The target is a Fis family transcriptional regulator from Burkholderia, or possibly one domain of it. The binding site lies mostly on helices and mixes hydrophobic patches with polar and charged side chains.

Target sequence: MDQVRSLSLKHHLALAALDTGRGDIATIVILSNVLQLSVYLDVSGDLELFRRSEVALDECVARAGQGGPWMLTDDERTALKTLVVAHDRQLATVPTHRYLDALERAQRANTLDFRVPAHSQG

Starting minibinder, 65 residues: SFMKLLRELLYILKKVRTEKEVEEVLDYLKKKGRDKAYDTFKAMAQEKREERKLLGEGSPDDFAQ

Folding the sequences together gives this model.
């Protein structure tokens, strides 16, 4: 029953790690999962938030991959903080079984259909 | 982009059903020198374990069913 608080804390700690240059790829994966699930649970229609959040995660990883720090710009921080807070509202208002159904649906649905993965070595 | 990598690895993650298979994917990525993919898949697998805990699924040796 403390799962909502535990999830929220995990998400905010991930954001704080990126905000202080202490993030890593696991931090990005955590926030990417928040983004995907928030989109699936969304009733607001604020598609720009989700688009900016996706860009924020991509740009953060790109900078870190070039040897830069795991840091967010002000705009990226604003987008990802807004996302995490919006997801907190989803966690607080959606019944547990609906959250779990949405999680299962997210794992099945559009992610499988985005691209057929290449099996080359990259 | 990193989001493209996430989508590709998620496809693989959905086909993995046991912890042994998780290790096999990680070993493959390591042997190919794909460190970013290795770290990403490892993190994705951990998130899936936590999701399964929320769903009340699985035995200690299973990763997905």
């Amino acid at each position: 029953m403390d799962q909502v608080r535990s999830l929220s804390l995990k998400h905010h700690l991930a954001l704080a790690a990126l905000d202080t240059g202490r993030g890593d790829i696991a931090t990005i994966v955590i926030l990417s999962n928040v983004l995907q699930l928030s989109v699936y649970l969304d009733v607001s229609g604020d598609l720009e938030l989700f688009r900016r959040s996706e860009v924020a995660l991509d740009e953060c990883v790109a900078r870190a991959g070039q040897g830069g720090p795991w840091m967010l710009t002000d705009d990226e921080r604003t987008a990802l903080k807004t996302l995490v807070v919006a997801h907190d509202r989803q966690l607080a208002t959606v019944p547990t079984h609906r959250y779990l159904d949405a999680l299962e649906r997210a794992q099945r649905a559009n992610t499988l259909d985005f691209r057929v993965p290449a099996h080359s070595q990259g | 982009s990193f989001m493209k990598l996430l989508r590709e690895l998620l496809y693989i993650l959905k086909k993995v059903r046991t912890e042994k298979e998780v290790e096999e994917v990680l070993d493959y990525l390591k042997k190919k020198g794909r460190d970013k993919a290795y770290d990403t898949f490892k993190a994705m697998a951990q998130e899936k374990r936590e999701e399964r805990k929320l769903l009340g699924e699985g035995s200690p040796d299973d990763f997905a069913q």

All structures and binding effects described here are predictions, and none has been measured.

The starting binder meets the target mainly through two helices. On helix 1, F2 rests against target I25, I28 and V61, and R7 forms a salt bridge with target E54. On helix 3, A43 and M44 cover target V29, E47 and E50 pair with target K10, and L54 and L55 make contacts at the helix's end. Each trial alters the baseline, meaning the best design so far.

Trial 1 substitutes L to A at position 54, and predicted affinity decreases. The leucine lies against target Q3 and L7, whereas the alanine variant cannot be placed reliably on the target. A lone methyl group is probably too short to cover that surface.

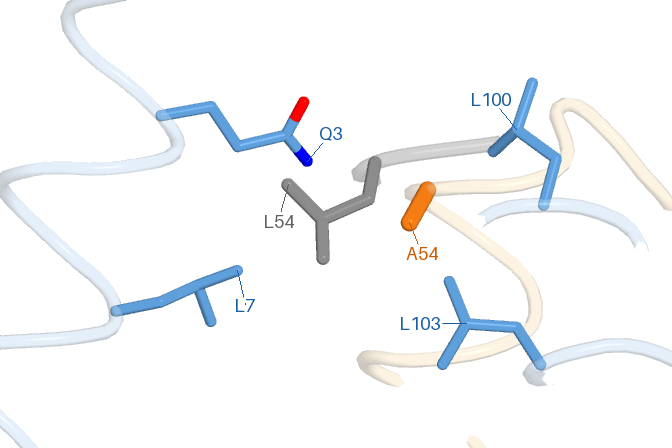
L to A at position 54 is shown with the old side chain in gray, the new one in orange, and target Q3, L7, L100 and L103 in blue. Here and below, any dashes link polar atoms that lie close in one sampled model; the text follows the consensus of the predictions, so the two can differ.

Trial 2, L to F at position 55, ranks far higher. The leucine touches target L100 and E104, while the phenylalanine settles among Q3, L7, T96, Y99 and L100. The broad ring seems to fill this pocket better. Elsewhere, binder E47 gains contact with target I30, and binder E57 no longer sits near the like charge of target E104. Binder K14 loses a hydrogen bond to the backbone of target Q107, and binder E50 loses its salt bridge. F55 joins the baseline.

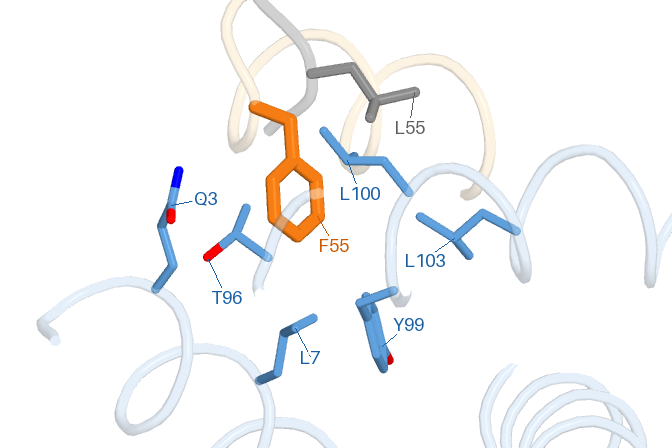
L to F at position 55 appears among target L7, T96, Y99 and L100, with the old binder laid onto the new pose.

In trial 3, R to P at position 7 makes the design much less likely to bind, by the model. The arginine pairs with target E54, and the variant has no dependable pose. Proline removes the charge and lacks the backbone NH used in helical hydrogen bonds, so it may also distort helix 1.

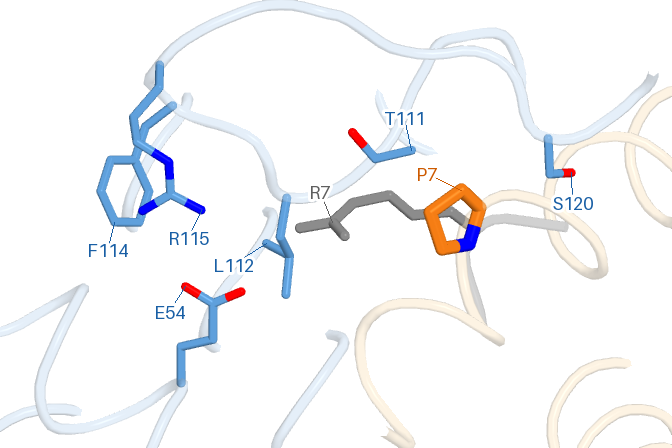
R to P at position 7 is drawn with target E54, F114 and R115.

Trial 4 makes the substitution E to P at position 47, and predicted affinity is far lower. The glutamate pairs with target K10 and leans on I30. With proline, no clear binding arrangement emerges, plausibly because the salt bridge is gone and helix 3 is strained.

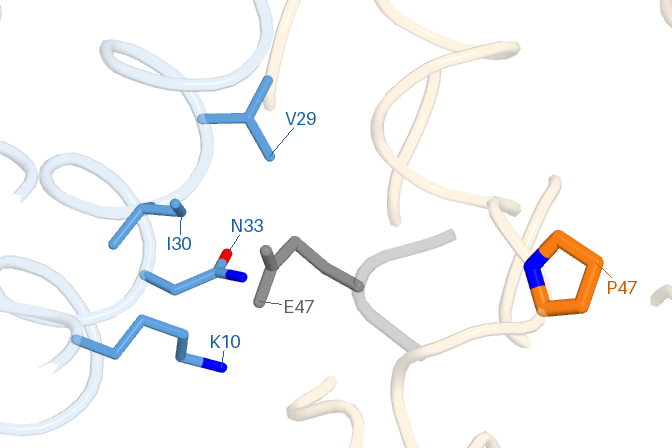
E to P at position 47 is seen near target K10 and I30, with the variant laid onto the earlier design's pose.

Trial 5 combines M to E at position 44 with L to E at position 54 and ranks far lower. In the baseline, M44 covers target V29, while L54 contacts target L7 and Q3, with a backbone hydrogen bond to the latter. The variant's placement is uncertain. Burying carboxylates against hydrophobic groups is generally costly, but either substitution could be responsible.

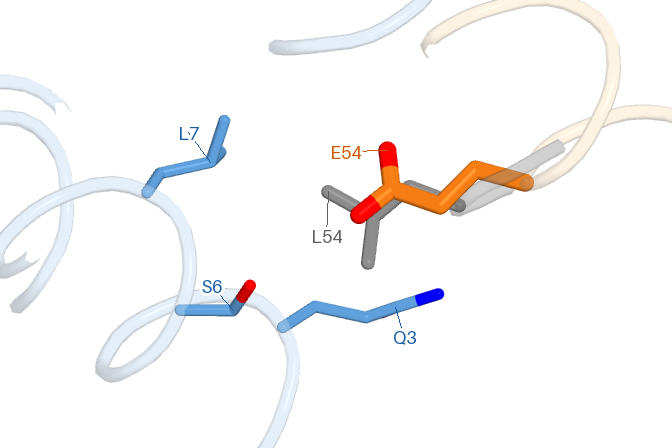
L to E at position 54 is shown by target Q3, S6 and L7, with the variant superposed on the earlier design's pose.

With E to W at position 47 in trial 6, predicted affinity decreases sharply. The model finds no convincing complex, and tryptophan cannot replace the salt bridge to target K10. Since it suits a helix better than proline does, the missing charge may be a shared cause, though its bulk could also interfere.

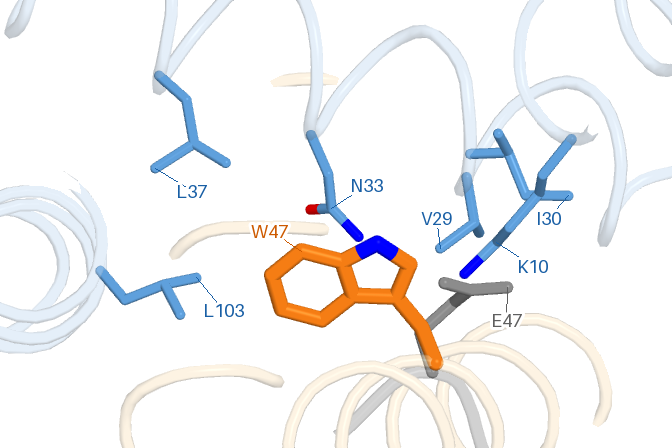
E to W at position 47 appears with target K10, V29, I30 and N33.

Trial 7 pairs M to H at position 3 with E to L at position 47, and predicted affinity is much lower. Binder M3 normally touches target E54 and F114 and makes a backbone hydrogen bond to D58; the variant yields no trustworthy contacts. The result fits a need for glutamate at position 47, but the histidine's effect cannot be separated out.

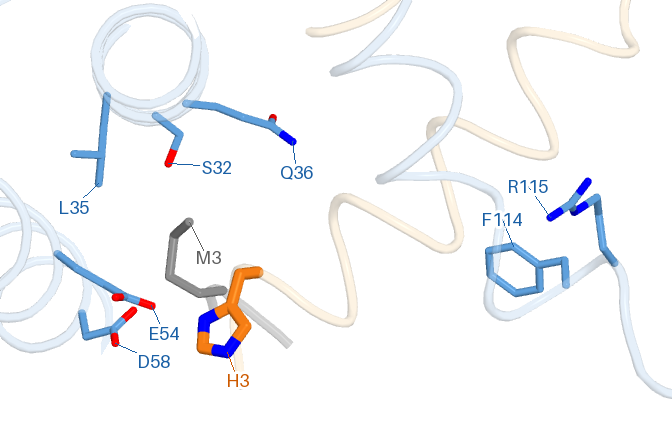
M to H at position 3 is drawn with target E54, D58 and F114.

Trial 8, T to M at position 40, ranks far lower. The threonine only grazes target I25 and V29. Methionine makes fuller contact with I25, but binder A43 loses its contact with target V29. The longer side chain may wedge the surfaces apart, although these small changes hardly explain so large a drop.

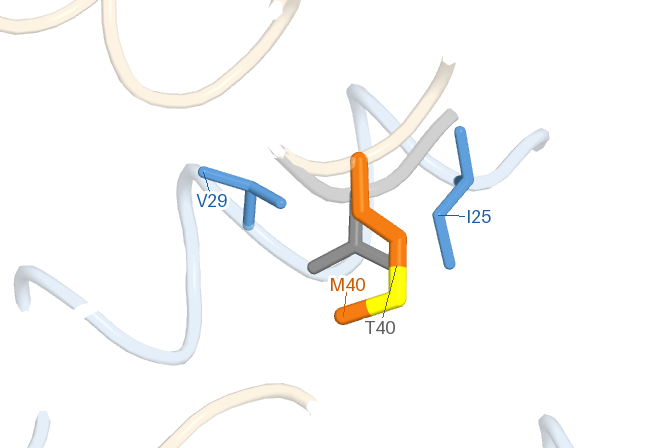
T to M at position 40 is shown beside target I25 and V29.

In trial 9, L to Y at position 54 leaves the design far less likely to bind, by the model. The leucine's fit against target Q3 and L7 gives way to an unresolved pose. Taken with the alanine result, this suggests that the spot suits a medium-sized aliphatic side chain.

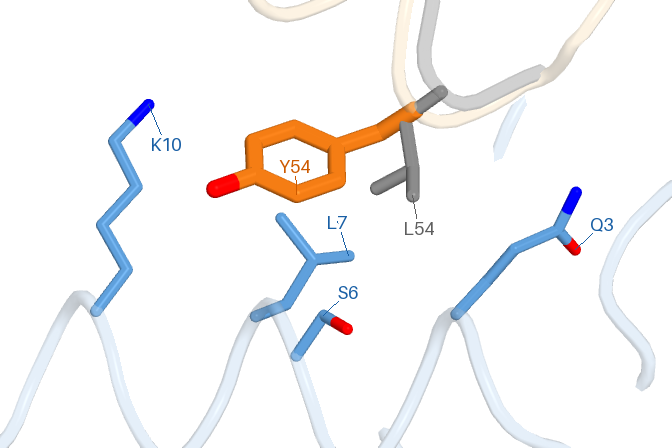
L to Y at position 54 appears with target Q3, S6, L7 and K10.

Trial 10 introduces F to L at position 2 and F to T at position 55, and predicted affinity decreases greatly. Binder F2 covers target I25, I28 and V61, and binder F55 occupies the pocket by target Y99. Without these rings the binder has no well-defined position, though their separate contributions remain unknown.

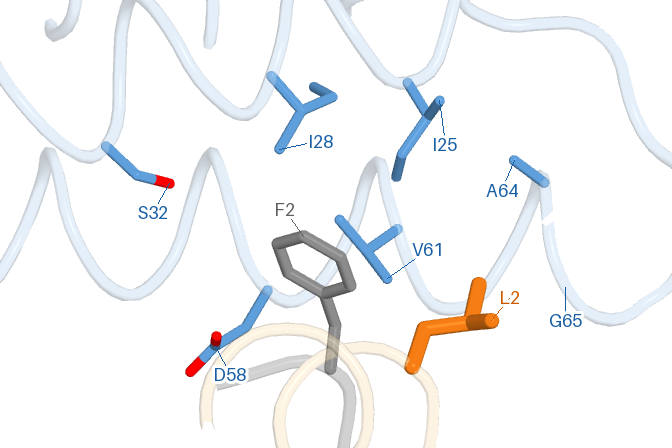
F to L at position 2 is seen with target I25, I28, D58 and V61.

Trial 11 substitutes only F to I at position 55 and ranks much lower. Isoleucine touches target L103 and E104 instead of the pocket the ring occupies. Binder L10 picks up target T111 and L112 and binder E50 regains its salt bridge, while binder E47 parts from target I30. Both leucine and isoleucine trail phenylalanine here, so shape apparently matters as well as hydrophobicity.

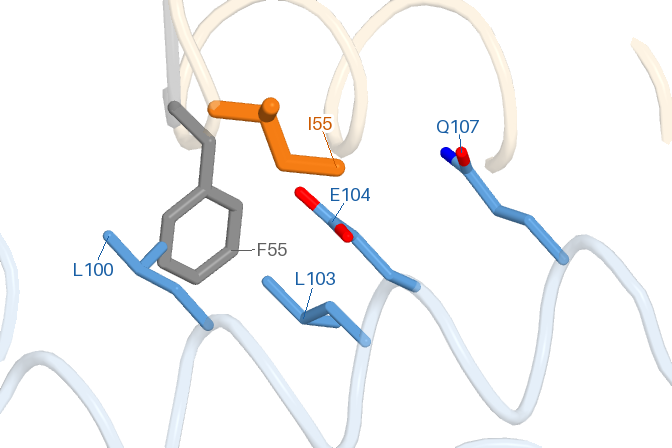
F to I at position 55 is shown near target L100, L103 and E104, with the old binder laid onto the new pose.

Trial 12 combines K to S at position 14 with K to L at position 36, and predicted affinity is far higher. At position 14, lysine lies against target R108, which serine scarcely reaches. At position 36, lysine only brushes target V61, whereas leucine sits against both I25 and V61. Binder M3 also gains target L57, and binder R7 forms a salt bridge with target D113. Reduced charge repulsion and better hydrophobic packing could each contribute. Both substitutions enter the baseline.

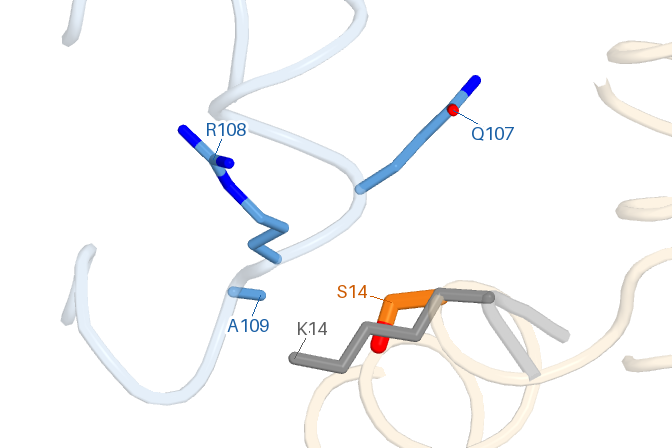
K to S at position 14 is drawn with target Q107, R108 and A109.

In trial 13, M to Q at position 44, predicted affinity decreases. Both side chains contact target V29, but a polar amide is probably a poorer partner for valine than methionine is. Binder M3 gains target S32, while binder R7 loses its bridge to target D113, which may also count.

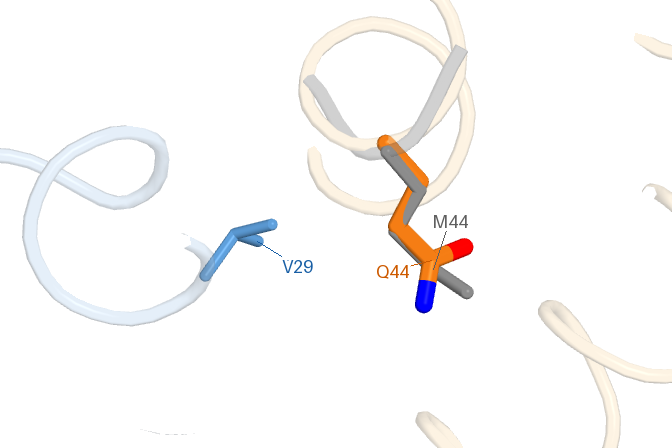
M to Q at position 44 appears next to target V29.

Trial 14, L to N at position 36, ranks lower. Leucine spans target I25 and V61, while the polar asparagine keeps no consistent contact. This supports a role for hydrophobic packing at position 36, without revealing what binder S14 contributes.

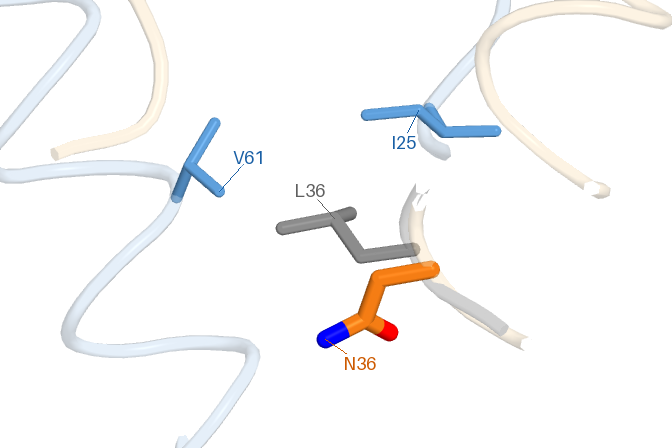
L to N at position 36 is shown with target I25 and V61.

Trial 15 makes the substitution R to N at position 7, and predicted affinity is about the same. The salt bridge to target D113 is exchanged for contact with L112, while binder M3 and F55 lose packing against target D58 and L7, respectively. Arginine thus seems dispensable in this baseline, which hints that proline's earlier cost comes from the backbone. The baseline keeps R7.

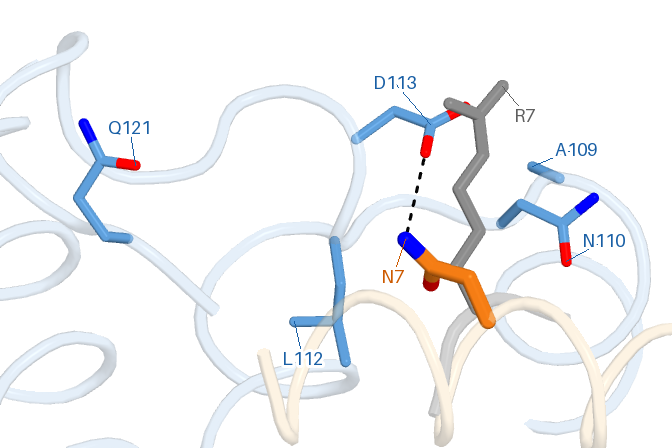
R to N at position 7 is seen with target N110, L112 and D113.

With L to F at position 6 in trial 16, predicted affinity increases. Leucine only skims target S32 and Q36, whereas phenylalanine lies across V29, S32, N33 and Q36, probably filling spare room along that helix. Binder M3 gains target S32, and binder R7 trades its bridge to target D113 for packing and a hydrogen bond with Q36. F6 is carried forward.

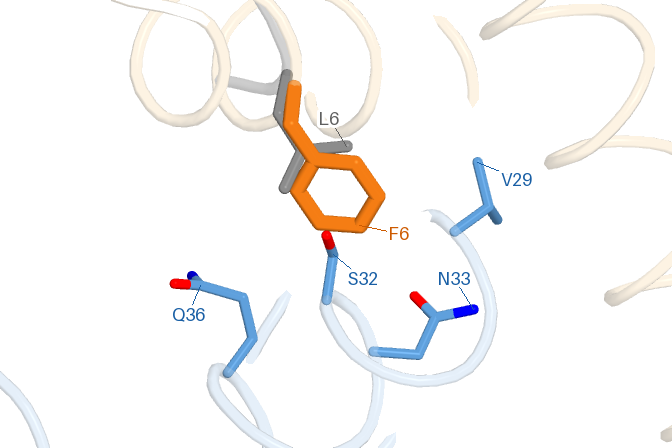
L to F at position 6 is drawn with target V29, S32, N33 and Q36.

The best design overall is the one from trial 16, which ranks far higher than the start and has a confidently predicted interface. It carries L to F at position 6, K to S at position 14, K to L at position 36 and L to F at position 55.

Final sequence: SFMKLFRELLYILSKVRTEKEVEEVLDYLKKKGRDLAYDTFKAMAQEKREERKLFGEGSPDDFAQ

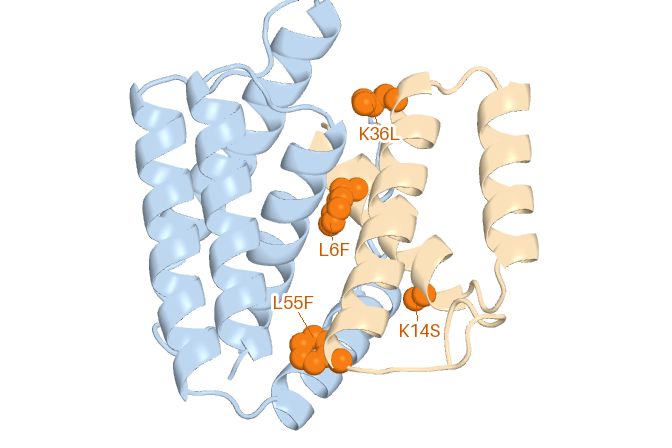
The whole final complex shows the target in pale blue and the binder in pale orange, with side chains that differ from the start as orange spheres.

The predictions favor a binder that covers two largely hydrophobic regions of this target. Around target L7, Y99 and L100, they favor an aromatic ring at binder position 55 beside a leucine at 54. Around target I25, V29 and V61, they favor phenylalanine at 6 and nonpolar side chains such as leucine at 36 and methionine at 44. Binder F2, M3 and A43 also pack in or beside this region, though none is tested alone. Between the regions, glutamate at 47, facing target K10, is preferred to every replacement tried.

Binder position 7 accepts either arginine or asparagine, and the value of serine at 14 remains open. The predictions argue against proline in the contacting helices, polar side chains at 36 or 44, a much smaller or larger residue at 54, an aliphatic one at 55, and methionine in place of the compact threonine at 40.